Biochemist: Which surface of ribosome-binding factor A, from Pseudomonadota, does this nanobody cover?

The target: MQEPFNKINLRSKRGFKIADHIRKTVSEIVRAKVRDPRVNTVTITDVEMTYDISIAKIFYSVYPWSENSLKEAHAGLHSSKKFIRMQLGKELTCYKIPQLTFKLDTSLDHGDRINELLNRISE

The starting nanobody: DVQLVESGGGLVNPGGSLRLSCAASGRTISNHVMGWFRQAPGKEREFVVAIVFGIILDDAVSLEGRFTISRDNAKNTVYLQINSLRPEDTAVYYCASVPFLRIKSYSEPSSFDYWGQGTLVTVSS

This is the structural model for those sequences.
Amino acid sequence: MQEPFNKINLRSKRGFKIADHIRKTVSEIVRAKVRDPRVNTVTITDVEMTYDISIAKIFYSVYPWSENSLKEAHAGLHSSKKFIRMQLGKELTCYKIPQLTFKLDTSLDHGDRINELLNRISE
Amino acid sequence: DVQLVESGGGLVNPGGSLRLSCAASGRTISNHVMGWFRQAPGKEREFVVAIVFGIILDDAVSLEGRFTISRDNAKNTVYLQINSLRPEDTAVYYCASVPFLRIKSYSEPSSFDYWGQGTLVTVSS
């Protein structure tokens, strides 16, 4: 509930700026440069950095919300991880390029029931 | 219905390891998100790690990779390997499940339909 404003603000400014830059850059790399079609279902949704900025946790969602989409995205992203990190290194100005980990984002309202209802209404 | 039974808890020295098991019965859990949560005395139940379709749906970085979830679909069982145990890992550990299509947030206990009774892990001084 309560957070120490000074600590979060200091970490948030630097960490947020780096994380936001990585989110935008990785989104573009996945969209435009990764040739593996298994990432076609992927949307990069957020990035969180570790405290020491050594690891970037890259959150993604898949569409449609299904086992097949998730398995393809997981395989495609992990197969492309080294390529994505190499491309990210070309865009970052810092000397330290974080290790990348990809994590499924389920915090978005993927509510299949809500999506199903919306899809039926549009028909 | 799914019934979940945890086992493998006990008293362990700091730096030690434990392997917890969560045996599911009633239905197969192959299409469920399976999660481990823990509750230390006087604290709220907190998320540890989750898995679906063989894909680990990670945890907070604060666990430092010491917690590894795995699934054996043939045995309808999920495991939690806990390494480099610390006194702050002392808690009751709970296994939980929910069908993949119904998951909203795997870090929230309220997102899970089925729960085990818990198994106590105590890390001594």

Structural biologist: It spans a helix, a strand and neighbouring loops, using CDR2 and CDR3. All structures and binding outcomes here are computed predictions, with no experimental measurement behind them. Numbering runs sequentially along each chain, without an antibody scheme.

Biochemist: What does I55→E + F100→D + L101→D do to the nanobody?

Structural biologist: I55 in CDR2 rests on target L70 and H74. In CDR3, F100 lies against target W65, S66 and L70, while L101 grazes W65 and D112. The mutant is predicted to diminish binding sharply and has no reliable pose. Placing carboxylates against a largely hydrophobic patch is probably costly.

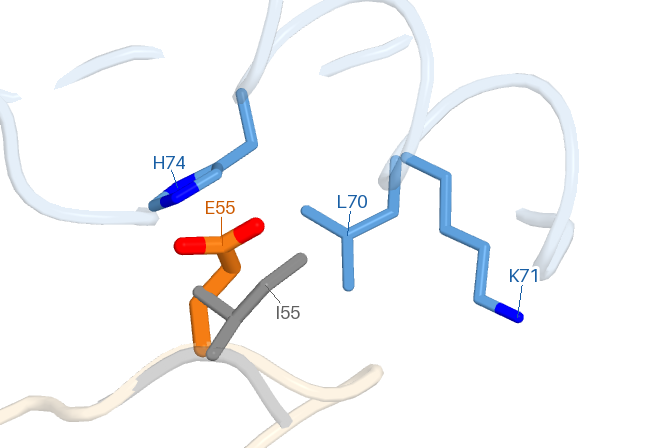
I55→E is overlaid on the starting pose near L70, K71 and H74, with the old side chain gray, the new one orange and target residues blue. In every panel, a dashed line is a polar contact in that particular model; a bond that most other predictions lack is treated as absent in the text.

Biochemist: And F53→G + I55→F + D59→Y, all in CDR2?

Structural biologist: F53 contacts target E67 and K71, on the helix that I55 touches, and D59 brushes target K57. This is expected to hurt badly, leaving no dependable pose. Removing one ring while adding others may spoil the fit.

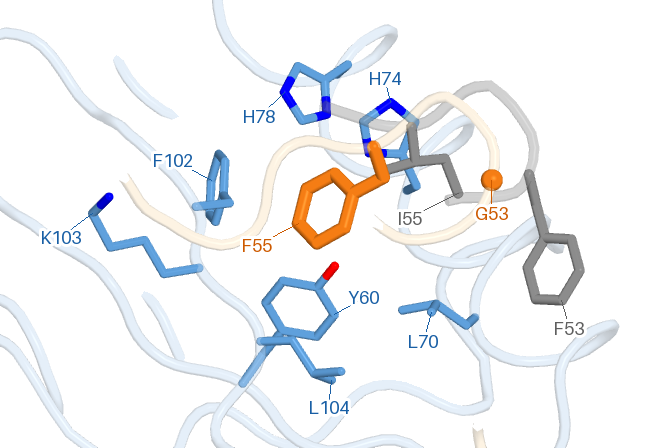
I55→F + F53→G is shown with target residues including L70, H74 and L104.

Biochemist: What about F53→N + I55→T?

Structural biologist: Both residues on that target helix become smaller and polar. Binding is predicted to diminish greatly, and the placement becomes uncertain. The helix probably needs nonpolar cover, even along the stems of its charged side chains.

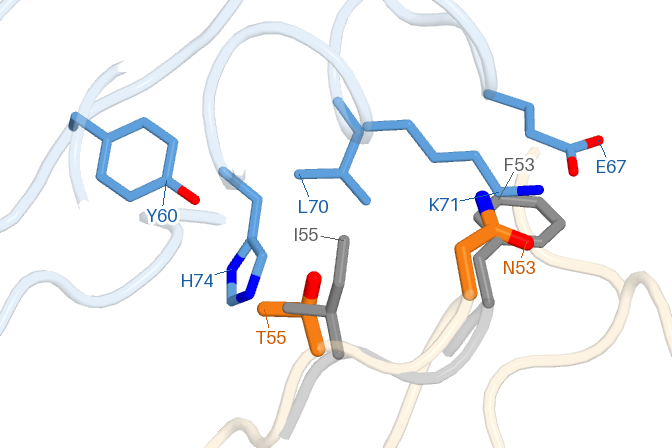
F53→N + I55→T is overlaid on the starting pose near target E67, L70, K71 and H74.

Biochemist: How does L101→I + R102→L + S105→N fare in CDR3?

Structural biologist: L101 has only its glancing contacts, R102 has no steady partner, and S105 skims target T106. The combination is predicted to boost binding and becomes the current lead. I101 now meets target D112 and E116. L102 lies against target E116, L117 and R120, with a backbone hydrogen bond to R113, while N105 still only skims T106.

Nearby, binder I103 settles on target T106, and binder K104 gains a salt bridge to target D109 and contact with R113. Leucine plausibly suits this arginine-bearing helix better than another positive charge, though no mutation is isolated.

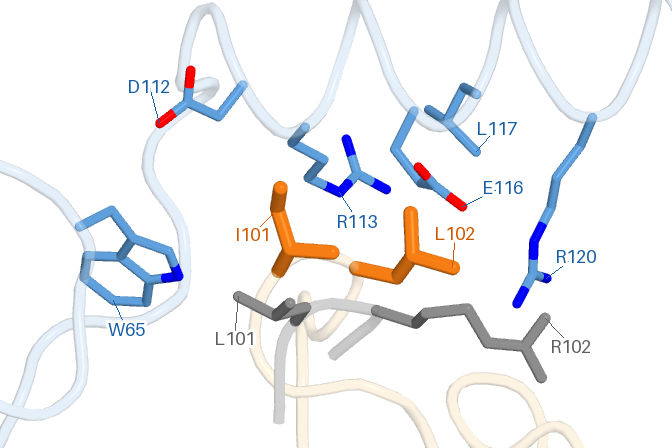
L101→I + R102→L is shown with target D112, R113, E116, L117 and R120.

Biochemist: From that lead, what of I55→L + F100→G + D113→Y?

Structural biologist: Here I55 touches target L70, K71 and H74. F100 contacts target W65, S66, L70 and L104, with its backbone hydrogen-bonded to W65. Binder D113 forms a salt bridge with target R120. The change is expected to hurt severely, and no trustworthy pose emerges. Losing both the ring and the charge pair is a likely cause.

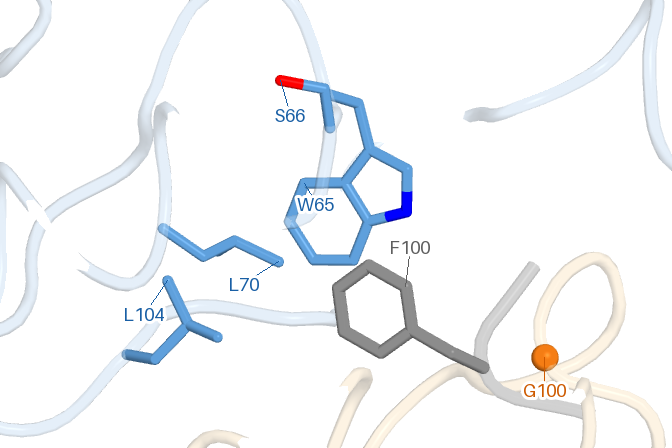
F100→G is shown with target W65, S66, L70 and L104.

Biochemist: And Y106→E alone?

Structural biologist: The tyrosine leans on target T106. Replacing it is expected to help, making this the current lead. E106 keeps that contact and adds a hydrogen bond to T106. Binder N105 gains backbone hydrogen bonds to the same threonine, including to its backbone, while binder K104 loses its own and settles against target D109. The smaller, polar residue may let the loops align better.

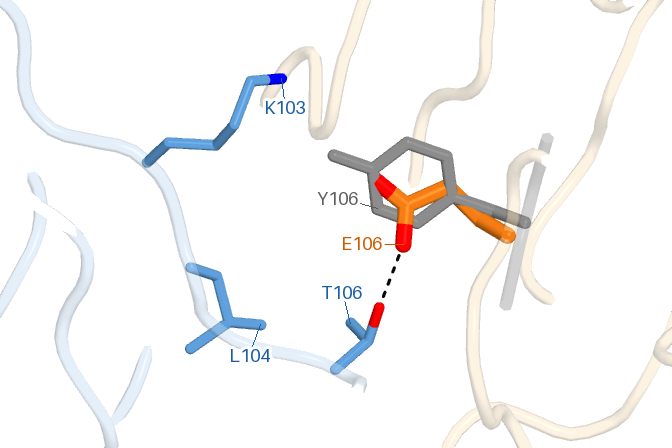
Y106→E is shown with target K103, L104 and T106.

Biochemist: What happens with L57→V + F100→Y + N105→S?

Structural biologist: L57 rests on target L104, and its backbone hydrogen-bonds to K103 on that strand. F100 occupies the patch around target W65, and N105 bonds to target T106 and touches S107. These mutations are predicted to diminish binding steeply, with no convincing pose. The added hydroxyl or shorter valine might disrupt packing, but their effects cannot be separated.

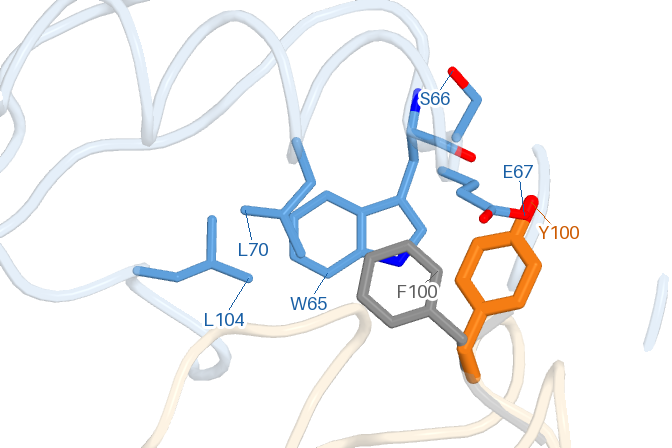
F100→Y is overlaid on the lead's pose near target W65, S66, L70 and L104.

Biochemist: How about F100→W + I101→G + L102→I?

Structural biologist: This stretch runs from the target's W65 patch to its helix carrying E116. The mutant is expected to hurt greatly and cannot be placed reliably. Tryptophan may be too bulky, while glycine removes a packing side chain and could loosen the loop.

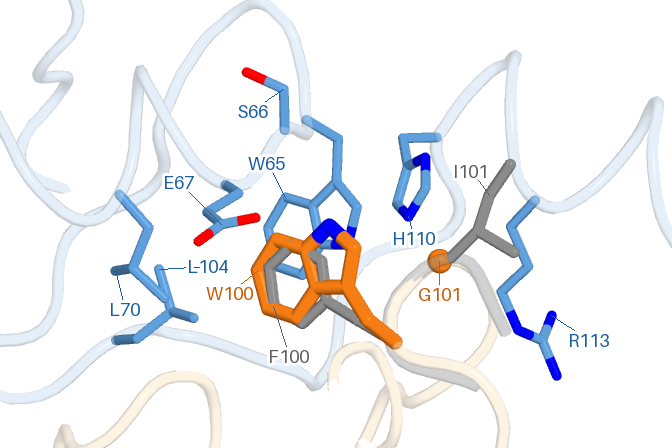
F100→W + I101→G is overlaid on the lead's pose near target W65, L70, L104 and R113.

Biochemist: And I55→L + I103→V + N105→K?

Structural biologist: I55 sits on target L70, K71 and H74, I103 now just grazes target W65, T106 and R113, and N105 pairs with T106. Predicted binding diminishes drastically, and the pose is unresolved. Altered branching at binder position 55 or a new charge at 105 could be responsible.

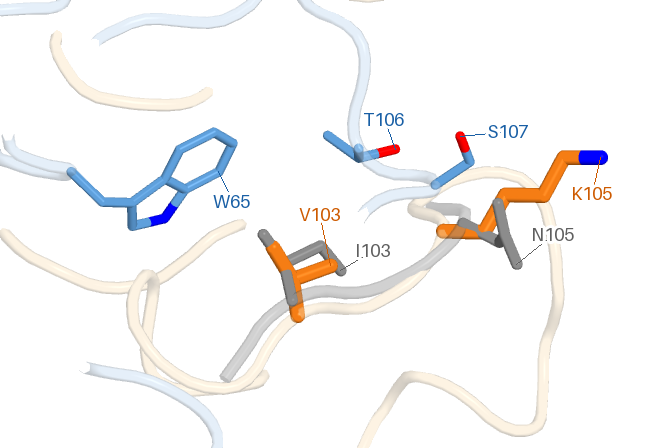
N105→K + I103→V is overlaid on the lead's pose near target W65, T106 and S107.

Biochemist: What does K104→H + P109→A do?

Structural biologist: K104 forms a salt bridge with target D109 but also lies against the like-charged R113. Binder P109 has no steady contact. The pair is expected to hurt, so the current lead stays. H104 touches target S107 and R113, the salt bridge disappears, and binder N105 loses its contact with S107. Those losses may matter, as may proline's rigidity.

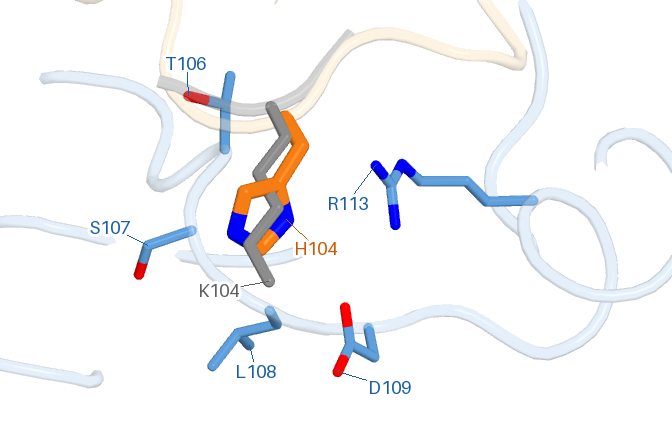
K104→H is shown with target S107, D109 and R113.

Biochemist: And D59→F + K104→H?

Structural biologist: D59 has no steady partner in the lead, and K104 again starts against target D109 and R113. This pairing is predicted to boost binding and becomes the current lead. H104 contacts target S107 and R113 and hydrogen-bonds to the S107 backbone, while F59 makes no lasting contact. The new bond and reduced repulsion may contribute, but the previous mutant has the same histidine, and the contacts don't explain what F59 adds.

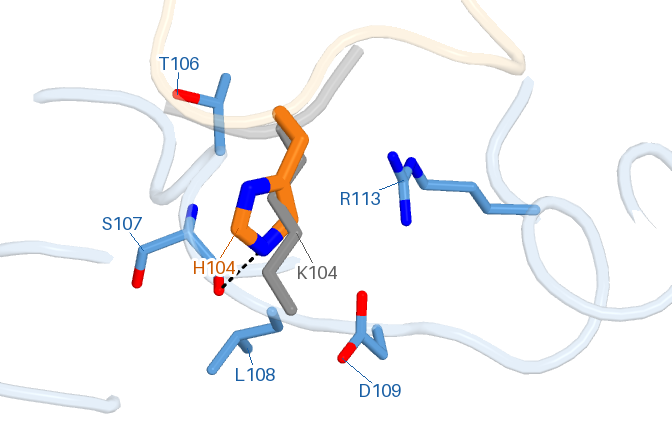
K104→H is shown beside target T106, S107, L108, D109 and R113.

Biochemist: What about L102→P + H104→G?

Structural biologist: L102 covers target E116, L117 and R120 and bonds to R113, while H104 engages target S107 and R113. Expect this to hurt badly, with no credible pose. Proline probably distorts the backbone, and glycine gives up the histidine's contacts.

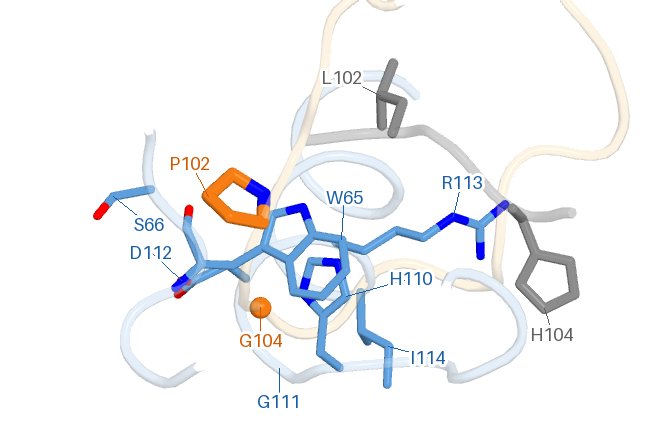
L102→P + H104→G is overlaid on the lead's pose near target W65, D112 and R113.

Biochemist: How does F53→L fare by itself?

Structural biologist: F53 now touches only target E67. The swap is predicted to diminish binding sharply, leaving the placement uncertain. That modest contact hardly explains so large an effect, so perhaps the ring also supports the shape of CDR2.

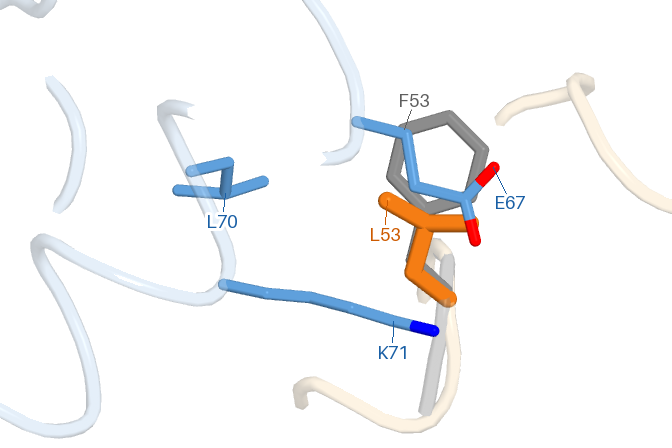
F53→L is overlaid on the lead's pose near target E67, L70 and K71.

Biochemist: And F100→A?

Structural biologist: F100 still sits among target W65, S66, L70 and L104. Alanine is expected to hurt severely, and no reliable pose remains. A methyl group presumably leaves the ring's space unfilled.

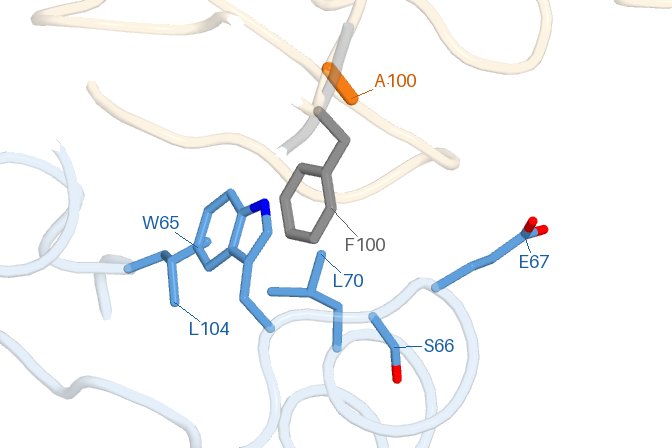
F100→A is shown with target W65, S66, L70 and L104.

Biochemist: What about F100→L?

Structural biologist: The same ring contacts are involved, along with the backbone hydrogen bond to target W65. Binding is predicted to diminish greatly. L100 only brushes target W65 and L70 and loses that bond, and binder N105 loses a backbone hydrogen bond to target T106. Hydrophobicity alone seems insufficient without the ring's size and flatness.

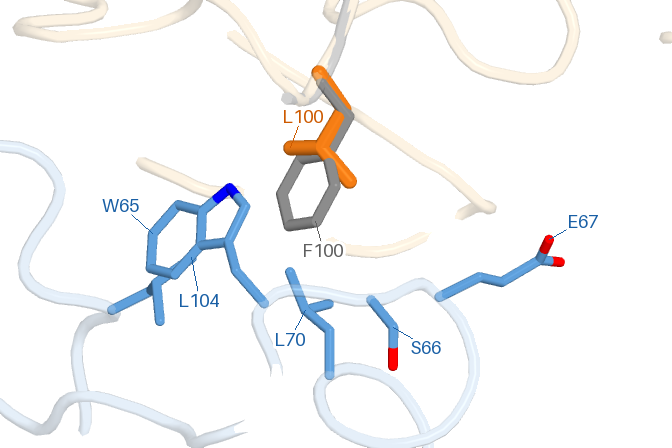
F100→L is shown with target W65, S66, L70 and L104.

Biochemist: Which design comes out best overall?

Structural biologist: The current lead, with D59→F + L101→I + R102→L + K104→H + S105→N + Y106→E. Together these are predicted to boost binding greatly over the start, with a confidently modelled interface.

Its sequence: DVQLVESGGGLVNPGGSLRLSCAASGRTISNHVMGWFRQAPGKEREFVVAIVFGIILDFAVSLEGRFTISRDNAKNTVYLQINSLRPEDTAVYYCASVPFILIHNESEPSSFDYWGQGTLVTVSS

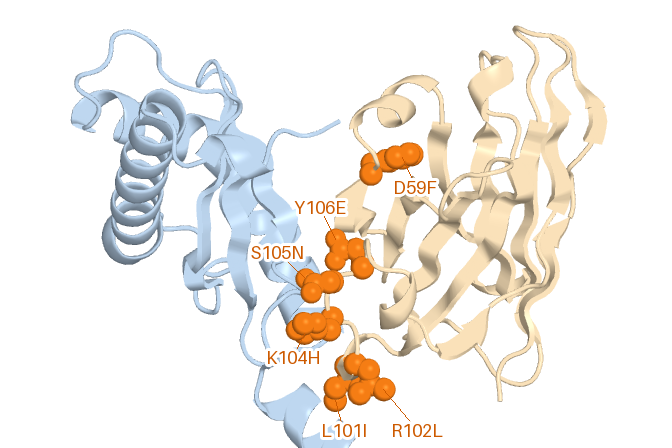
The final complex shows the target in pale blue and the binder in pale orange, with side chains that differ from the start as orange spheres.

Biochemist: So what does this target want from a binder?

Structural biologist: The predictions favor phenylalanine at binder position 100, against target W65, S66, L70 and L104, and at 53, against target E67. Leucine replaces neither. They also favor glutamate over tyrosine at binder 106, which in the final model hydrogen-bonds to target T106 and forms a salt bridge with K103.

Other preferences rest on combined mutations and modelled contacts. Aliphatic side chains suit binder I55 on the target's L70 helix, L57 on its strand, and I101 and L102 on its E116 helix. Polar binder residues H104 and N105 hydrogen-bond to the target loop at T106 and S107. Binder D58 rests on target K103, and binder D113 pairs with target R120.

The predictions argue against shrinking either interface phenylalanine, and against combinations that put charges, small polar residues, glycine or proline at the hydrophobic contacts. Even combinations of similar side chains fare poorly there, so shape appears to matter alongside chemistry.